Interviewer: The target is a bacterial BrnT family toxin: MLFDWDEEKAKSNQAKHNVSFDEASSVFDDPLFLTFADPEHSLQERRFIIMGESAQGRLLVVAYTDRAETTRLISARLATRKERKAYESDL

The starting nanobody, numbered sequentially like the target, is: EVQLVESGGGVVQPGGSLRLSCAASGFTISDYFMYWYRQAAGIERELIALISQNGYTGYVDSVKGRFTISRDNSENTMYLQMNSLRAEDTGLYYCARADFGWDKETGEVVKSFHWGQGTLVTVSS

Predicted complex (target, then binder):
């Protein structure tokens, strides 16, 4: 899977959320990742959310969009305690 | 319209086997976490097994080694192979689709379920 992103966005995301987009991209390798469409994008560009564990062992929520041959990362943050409970509640 | 239809339940003797099916329509089954739950009389529904979007499987300890969850994406159908059945496996078996989405008020990811109607499994001694 090929990733791209805006380097200035990656920099501000790291400063704001303490998550690099390199780490965020590793969530796509979590065999237990979940993803769903973000339904409220008025510009007709479909955004998606992926939630899963990074290679560093952190549960992340990552926003992305699909482009033809690449996955474009938009933002990344740690999951909240409530989100972690929802993700882990069954097994 | 999203629908989940379970089938394959019935009456078996202890030690027997059954294969349950969950036919899905209105969505692609591999886009979701899918679950099997069961409910014995007078008890809350309990998780049995899950299959992730990537096809990883998980089981509760009480069924591990006896039950196998699987799916056939070309048939849009999930299965539960139940072997070495015991009396305590008796109950109504549900398939479920996990729905993850945004809570618009909090901006957090939340989880809910879309349930089938269930199929009855009776293990009679």
């Amino acid at each position: 899977m090929l990733f791209d992103w805006d380097e200035e966005k990656a920099k501000s995301n790291q400063a704001k959320h303490n998550v690099s987009f390199d780490e965020a991209s590793s969530v796509f390798d979590d065999p237990l990742f979940l993803t769903f469409a973000d339904p409220e994008h008025s510009l007709q560009e479909r955004r998606f959310i992926i939630m899963g564990e990074s290679a560093q062992g952190r549960l992340l929520v990552v926003a992305y969009t699909d482009r033809a041959e690449t996955t474009r990362l938009i933002s990344a943050r740690l999951a909240t305690r409530k989100e972690r409970k929802a993700y882990e509640s069954d097994l | 319209e999203v629908q989940l239809v379970e089938s394959g339940g019935g009456v078996v003797q202890p030690g027997g086997s059954l294969r349950l099916s969950c036919a899905a329509s209105g969505f692609t089954i591999s886009d979701y976490f899918m679950y099997w739950y069961r409910q014995a009389a007078g008890i809350e529904r309990e998780l049995i097994a899950l299959i992730s979007q990537n096809g990883y499987t998980g089981y509760v300890d009480s069924v591990k080694g006896r039950f196998t969850i699987s799916r056939d994406n070309s048939e849009n159908t999930m299965y539960l192979q139940m072997n070495s059945l015991r009396a305590e496996d008796t109950g109504l078996y549900y398939c479920a689709r996990a729905d993850f989405g945004w809570d618009k008020e909090t901006g957090e990811v939340v989880k809910s379920f879309h349930w089938g109607q269930g199929t009855l499994v009776t293990v009679s001694s």

Designer: All structures and binding effects here are computed predictions, not experimental findings.

Interviewer: The binder's F100, in CDR3, rests against target L34 and F36. True or false: F100N would cost some binding.

Designer: True, a loss is predicted. The candidate has no reliable placement on the target, so its contacts can't be read. A polar amide is probably a poor partner for those two hydrophobic side chains.

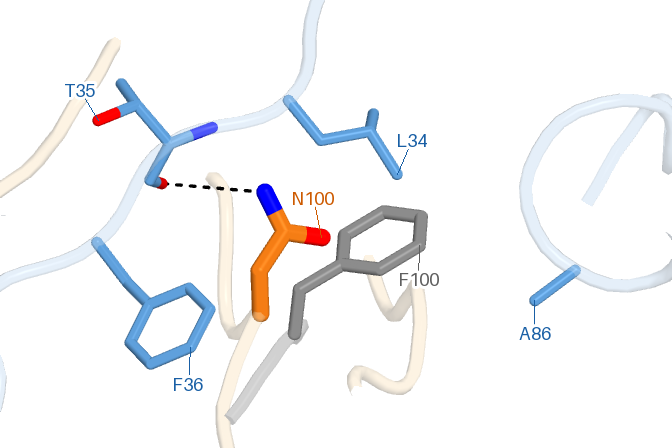
F100N, with the old side chain gray, the new one orange, and target L34, T35, F36 and A86 blue. Here and below, any dashes link polar atoms that lie close in one sampled model; only those that persist from model to model count as bonds in the text.

Interviewer: I'm deciding whether to order D31Y, which changes a CDR1 aspartate that only grazes target T35. Better or worse than the incumbent?

Designer: Worse; predicted binding drops, and the arrangement of the complex becomes uncertain. So faint an original contact doesn't explain the loss.

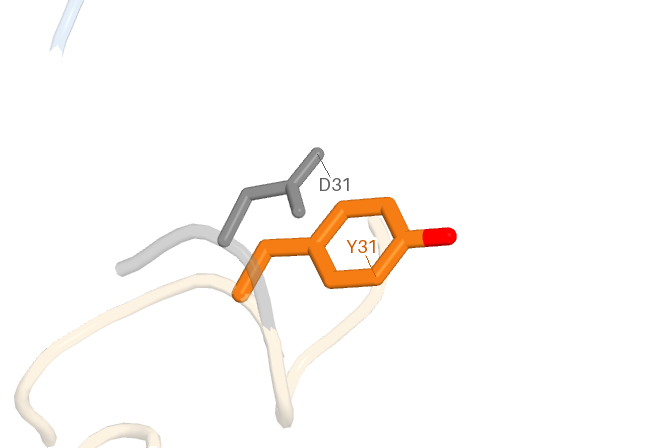
The binder's D31Y, with no target residue close enough to be drawn.

Interviewer: In CDR2, Q53 lies against target L34 and hydrogen-bonds to the backbone of target T35. How does Q53N look for binding?

Designer: Poor; modelled binding deteriorates, with no dependable bound structure. Asparagine keeps the amide but is one carbon shorter, so it may fall short of that backbone.

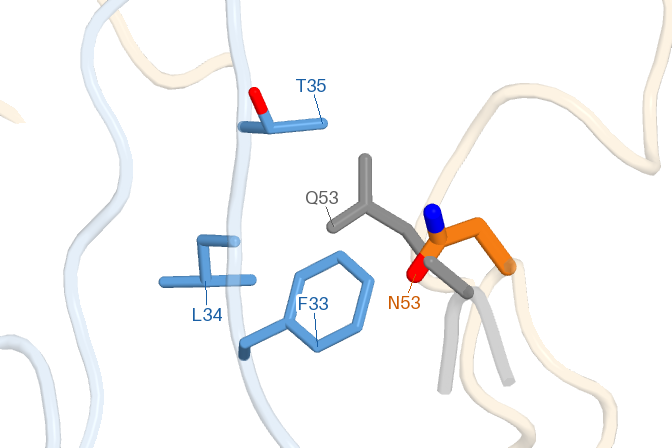
Q53N beside target F33, L34 and T35.

Interviewer: Q53F with N54Y replaces that glutamine and its neighbor, which touches target P31 and F33. If both were made, would binding suffer?

Designer: Yes, it is predicted to suffer badly, and no clear binding mode emerges. Phenylalanine can't make the glutamine's hydrogen bond, and two rings may crowd the loop, though this candidate can't separate their effects.

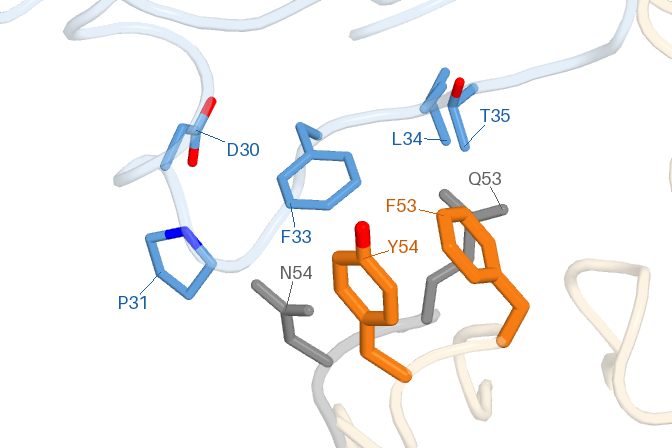
Q53F and N54Y with target D30, P31, F33, L34 and T35.

Interviewer: I'm thinking about S52N with Q53N. The binder's S52 hydrogen-bonds to the target backbone at P31, as its Q53 does at T35. Worth it?

Designer: Probably not; binding is predicted to fall, and the new contacts are unresolved. Q53N is already unfavorable alone, so this says little about S52N.

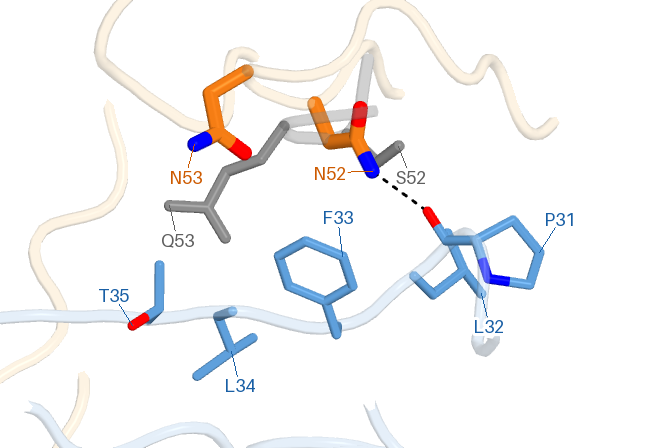
S52N and Q53N along target residues P31 to T35.

Interviewer: Q53R with E108R changes the same glutamine and a CDR3 glutamate that hydrogen-bonds to target T80 and leans on target K82 and E83. True or false: the pair would cost binding.

Designer: True, and the computed loss is large, leaving no trustworthy pose. Long, positive side chains may disrupt two separate hydrogen-bonding sites, but I can't apportion the damage.

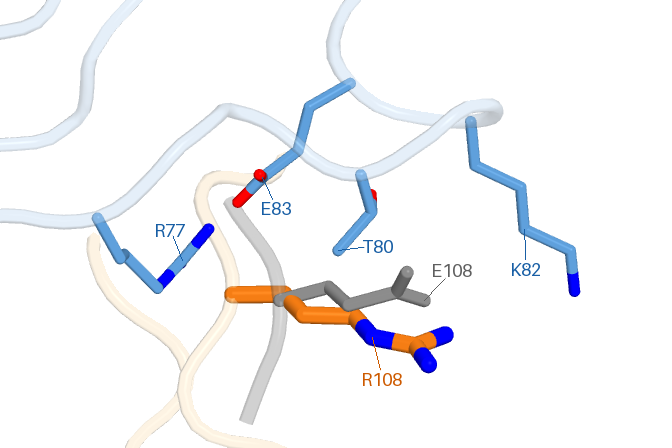
E108R among target R77, T80, K82 and E83.

Interviewer: Suppose I order Y59R with G101P. The binder's Y59 just brushes target L91, and its G101 just brushes target F36. Better or worse than the incumbent?

Designer: Far worse in the prediction, with no settled position on the target. Proline might deny CDR3 a backbone shape that glycine allows, although the arginine could also be responsible.

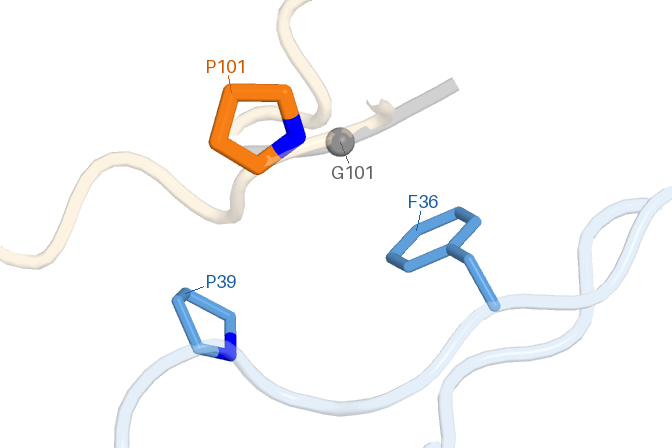
G101P near target F36 and P39.

Interviewer: How does N54W look by itself, where the binder's asparagine meets target P31 and F33?

Designer: Very poor; expected binding deteriorates sharply, and the complex can't be placed with confidence. Tryptophan is plausibly too bulky here, which would also fit the candidate containing N54Y.

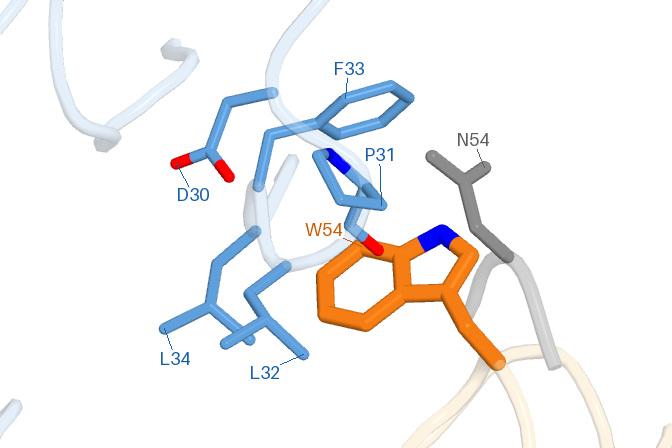
N54W alongside target residues D30 to L34.

Interviewer: F113, in CDR3, makes only glancing contact with target D90. If F113W were made, would binding suffer?

Designer: No, it is predicted to hold steady. The larger ring sits more fully against target D90, but aromatic contact with a carboxylate probably offers little. The starting design remains the incumbent.

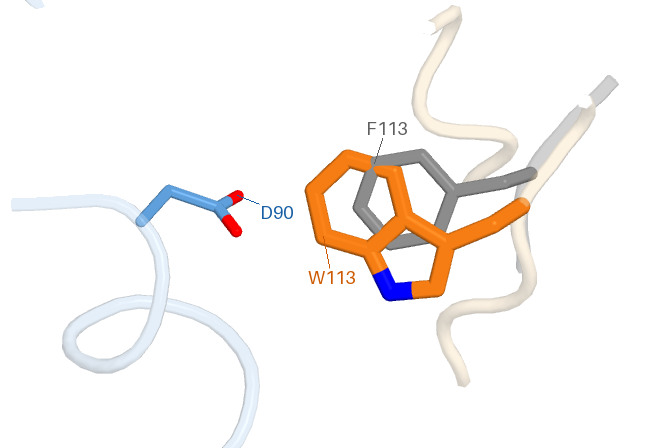
F113W next to target D90.

Interviewer: I'm thinking about G58K, at a CDR2 glycine that scarcely reaches target L91. Worth it?

Designer: Probably, yes. A gain in binding is predicted. The lysine lies against target L32 and L91, and elsewhere the binder's W102 gains a hydrogen bond to target D38. Lysine's long hydrocarbon stem likely covers leucine surface that glycine leaves bare. G58K is carried forward.

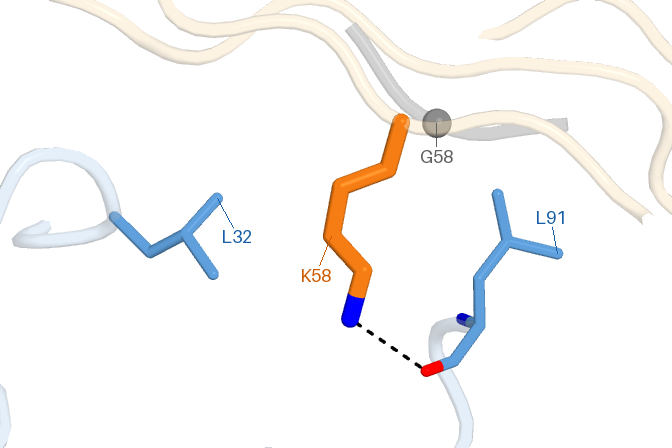
G58K with target L32 and L91.

Interviewer: Take W102L with K111R, both in CDR3. W102 has that bond to target D38 and touches target I49, while K111 contacts target A86 and forms a salt bridge with target D90. True or false: the pair would cost binding.

Designer: False; it gains predicted binding, and both mutations join the incumbent. The binder's L102 nestles against target F36 and I49, and its R111 hydrogen-bonds to the backbone of target A86, while the old hydrogen bond and salt bridge go. Elsewhere, binder K104 forms a salt bridge with target E40, the backbone of binder G107 bonds to target R77, and binder E108 loses contact with target K82. The loop may seat better overall, but neither mutation can take the credit alone.

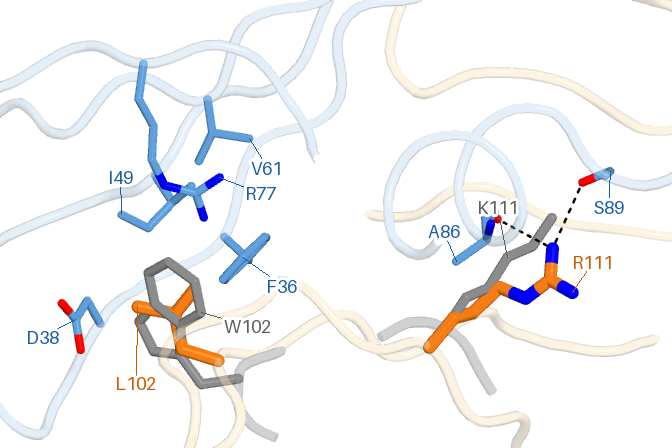
W102L and K111R with target F36, D38, I49, V61, R77, A86 and S89.

Interviewer: The binder's S52 now touches target L32 as well as bonding to the backbone of target P31. If I order S52D, is it better or worse than the incumbent?

Designer: Much worse; computed binding drops steeply, and no convincing bound arrangement remains. Serine's hydroxyl can donate a hydrogen bond to a backbone carbonyl. Aspartate can't, and its charge is probably unwelcome beside a leucine.

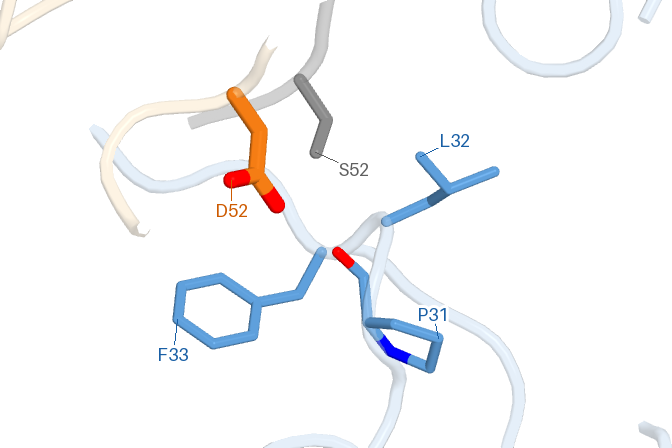
S52D beside target P31, L32 and F33.

Interviewer: And how does S52R look, replacing the same serine by target P31 and L32?

Designer: Poor; binding weakens in the prediction. Arginine instead hydrogen-bonds to the backbone and side chain of target Y87. Meanwhile the binder's F33 and N54 both lose contact with the target's F33, and the binder's Y56 comes away from target P31. Accommodating a long side chain seems to loosen the surrounding fit more than the new bonds repay.

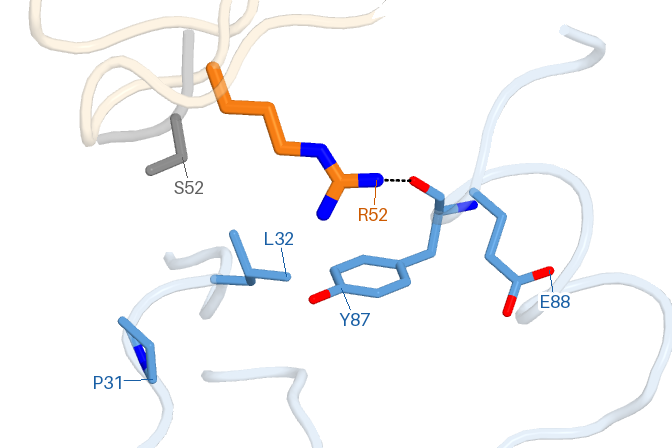
S52R with target P31, L32, Y87 and E88.

Interviewer: If Q53I were made, removing the glutamine that meets target L34 and the T35 backbone, would binding suffer?

Designer: Yes, it is expected to. Isoleucine keeps no consistent contact with the target. Taken with Q53N, that suggests this position needs both glutamine's reach and its polar tip.

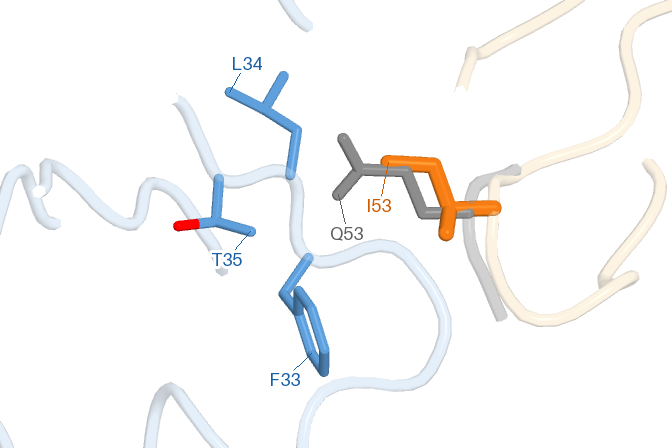
Q53I near target F33, L34 and T35.

Interviewer: I'm thinking about F33P in CDR1, where the binder's ring lies across target L32, F33 and L34. Worth it?

Designer: Probably, yes. Modelled binding improves, so F33P is kept. Proline retains only the contact with target L34, but the binder's K58 and R111 gain hydrogen bonds to the target backbone at L91 and E88, respectively. Binder E108 also comes close to the like charge of target E83, a possible cost. A compact, rigid residue may let the rest of the binder settle, since the local contacts alone don't explain the gain.

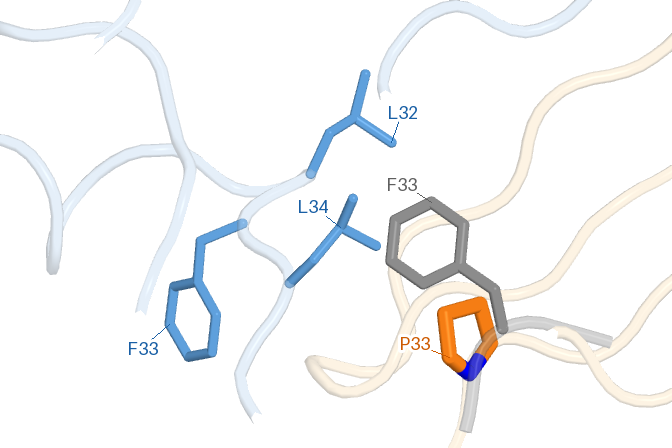
The binder's F33P with target L32, F33 and L34.

Interviewer: The binder's F100 still rests on target L34 and F36. True or false: F100L would cost some binding.

Designer: False; a gain is predicted, and this candidate becomes the incumbent. Leucine keeps both contacts, and binder N54 picks up contact with target P31. Set beside F100N, this suggests the site needs a hydrophobic side chain, and that leucine's shape suits it better than a ring.

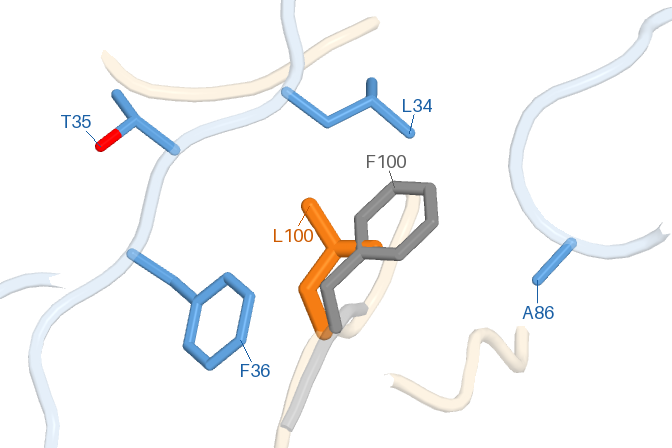
F100L with target L34, T35, F36 and A86.

Interviewer: I'm weighing an order for N54H with V109M. Binder N54 touches target P31 and F33. V109, in CDR3, sits among target F36, M51, V61 and E83, with a backbone hydrogen bond to that glutamate. Better or worse?

Designer: Far worse by prediction, and the bound geometry is too uncertain to describe. Methionine may overfill the valine's niche, or histidine may crowd position 54 as other rings seem to. The pair doesn't tell us which.

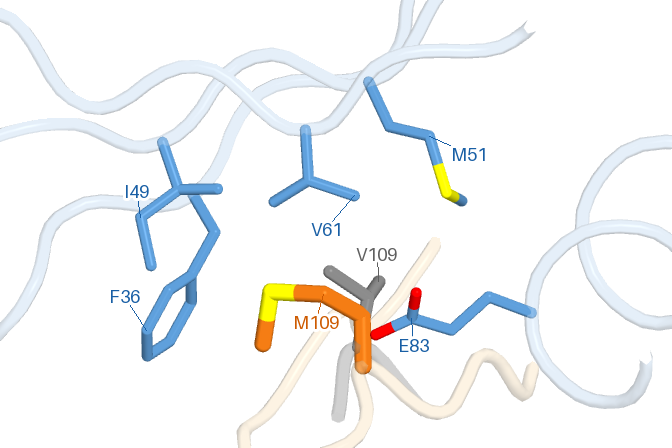
V109M among target F36, I49, M51, V61 and E83.

Interviewer: How does Y59V with G101F look? The binder's tyrosine only skims target L91, and its glycine only skims target F36.

Designer: Poor; computed binding deteriorates. The valine holds no lasting contact, and the phenylalanine still hardly meets target F36. Binder L47 gains contact with target D90, and binder R111 a hydrogen bond to target S89. However, the binder's K58 and V60 both let go of target L91, hydrogen bond included. That loss may be the cost, though either mutation could cause it.

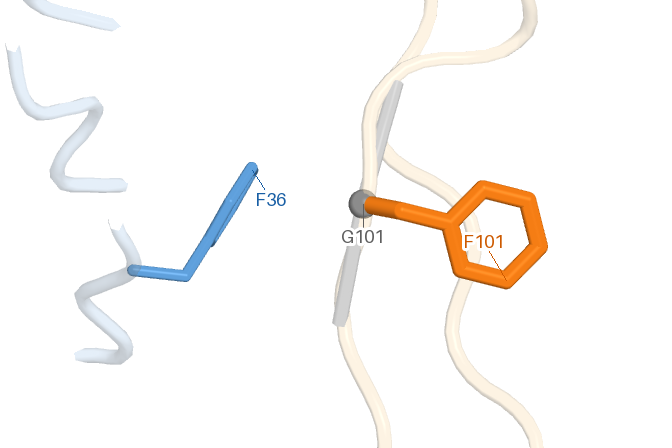
G101F beside target F36.

Interviewer: Which candidate ranks highest overall?

Designer: The one carrying F33P, G58K, F100L, W102L and K111R. It is predicted to bind far better than the start, and its interface is modelled with confidence. Its sequence is: EVQLVESGGGVVQPGGSLRLSCAASGFTISDYPMYWYRQAAGIERELIALISQNGYTKYVDSVKGRFTISRDNSENTMYLQMNSLRAEDTGLYYCARADLGLDKETGEVVRSFHWGQGTLVTVSS

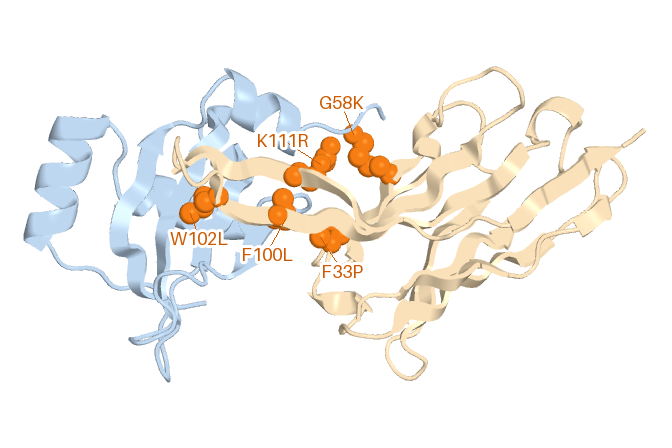
The whole final complex, with the target pale blue, the binder pale orange and the side chains that differ from the start as orange spheres.

Interviewer: What does this target want from a binder?

Designer: In CDR3, the predictions favor medium-sized aliphatic side chains on the target's hydrophobic strands. Binder L100 covers target L34 and F36, binder L102 covers target F36 and I49, and binder V109 fits among target F36, M51 and V61. Polar residues flank them, with binder E108 bonding to target T80 and binder R111 to the backbone of target A86. The mutations at 102 and 111 are supported only as a pair.

In CDR2, they favor a small hydrogen-bond donor at 52 and glutamine at 53, both engaging the target's backbone, with the binder's compact N54 and aromatic Y56 around target P31. Target L91 is best enclosed by a long lysine at binder position 58 and the binder's hydrophobic L47, L50 and V60. In CDR1, proline is preferred to phenylalanine at 33.

They disfavor, on the binder, a charged residue at 52, a shorter or nonpolar one at 53, a bulky ring at 54, tyrosine at 31 and a small polar residue at 100. Mutations at 59, 101, 108 and 109 lose only in pairs, so the case for leaving each of those alone is less certain.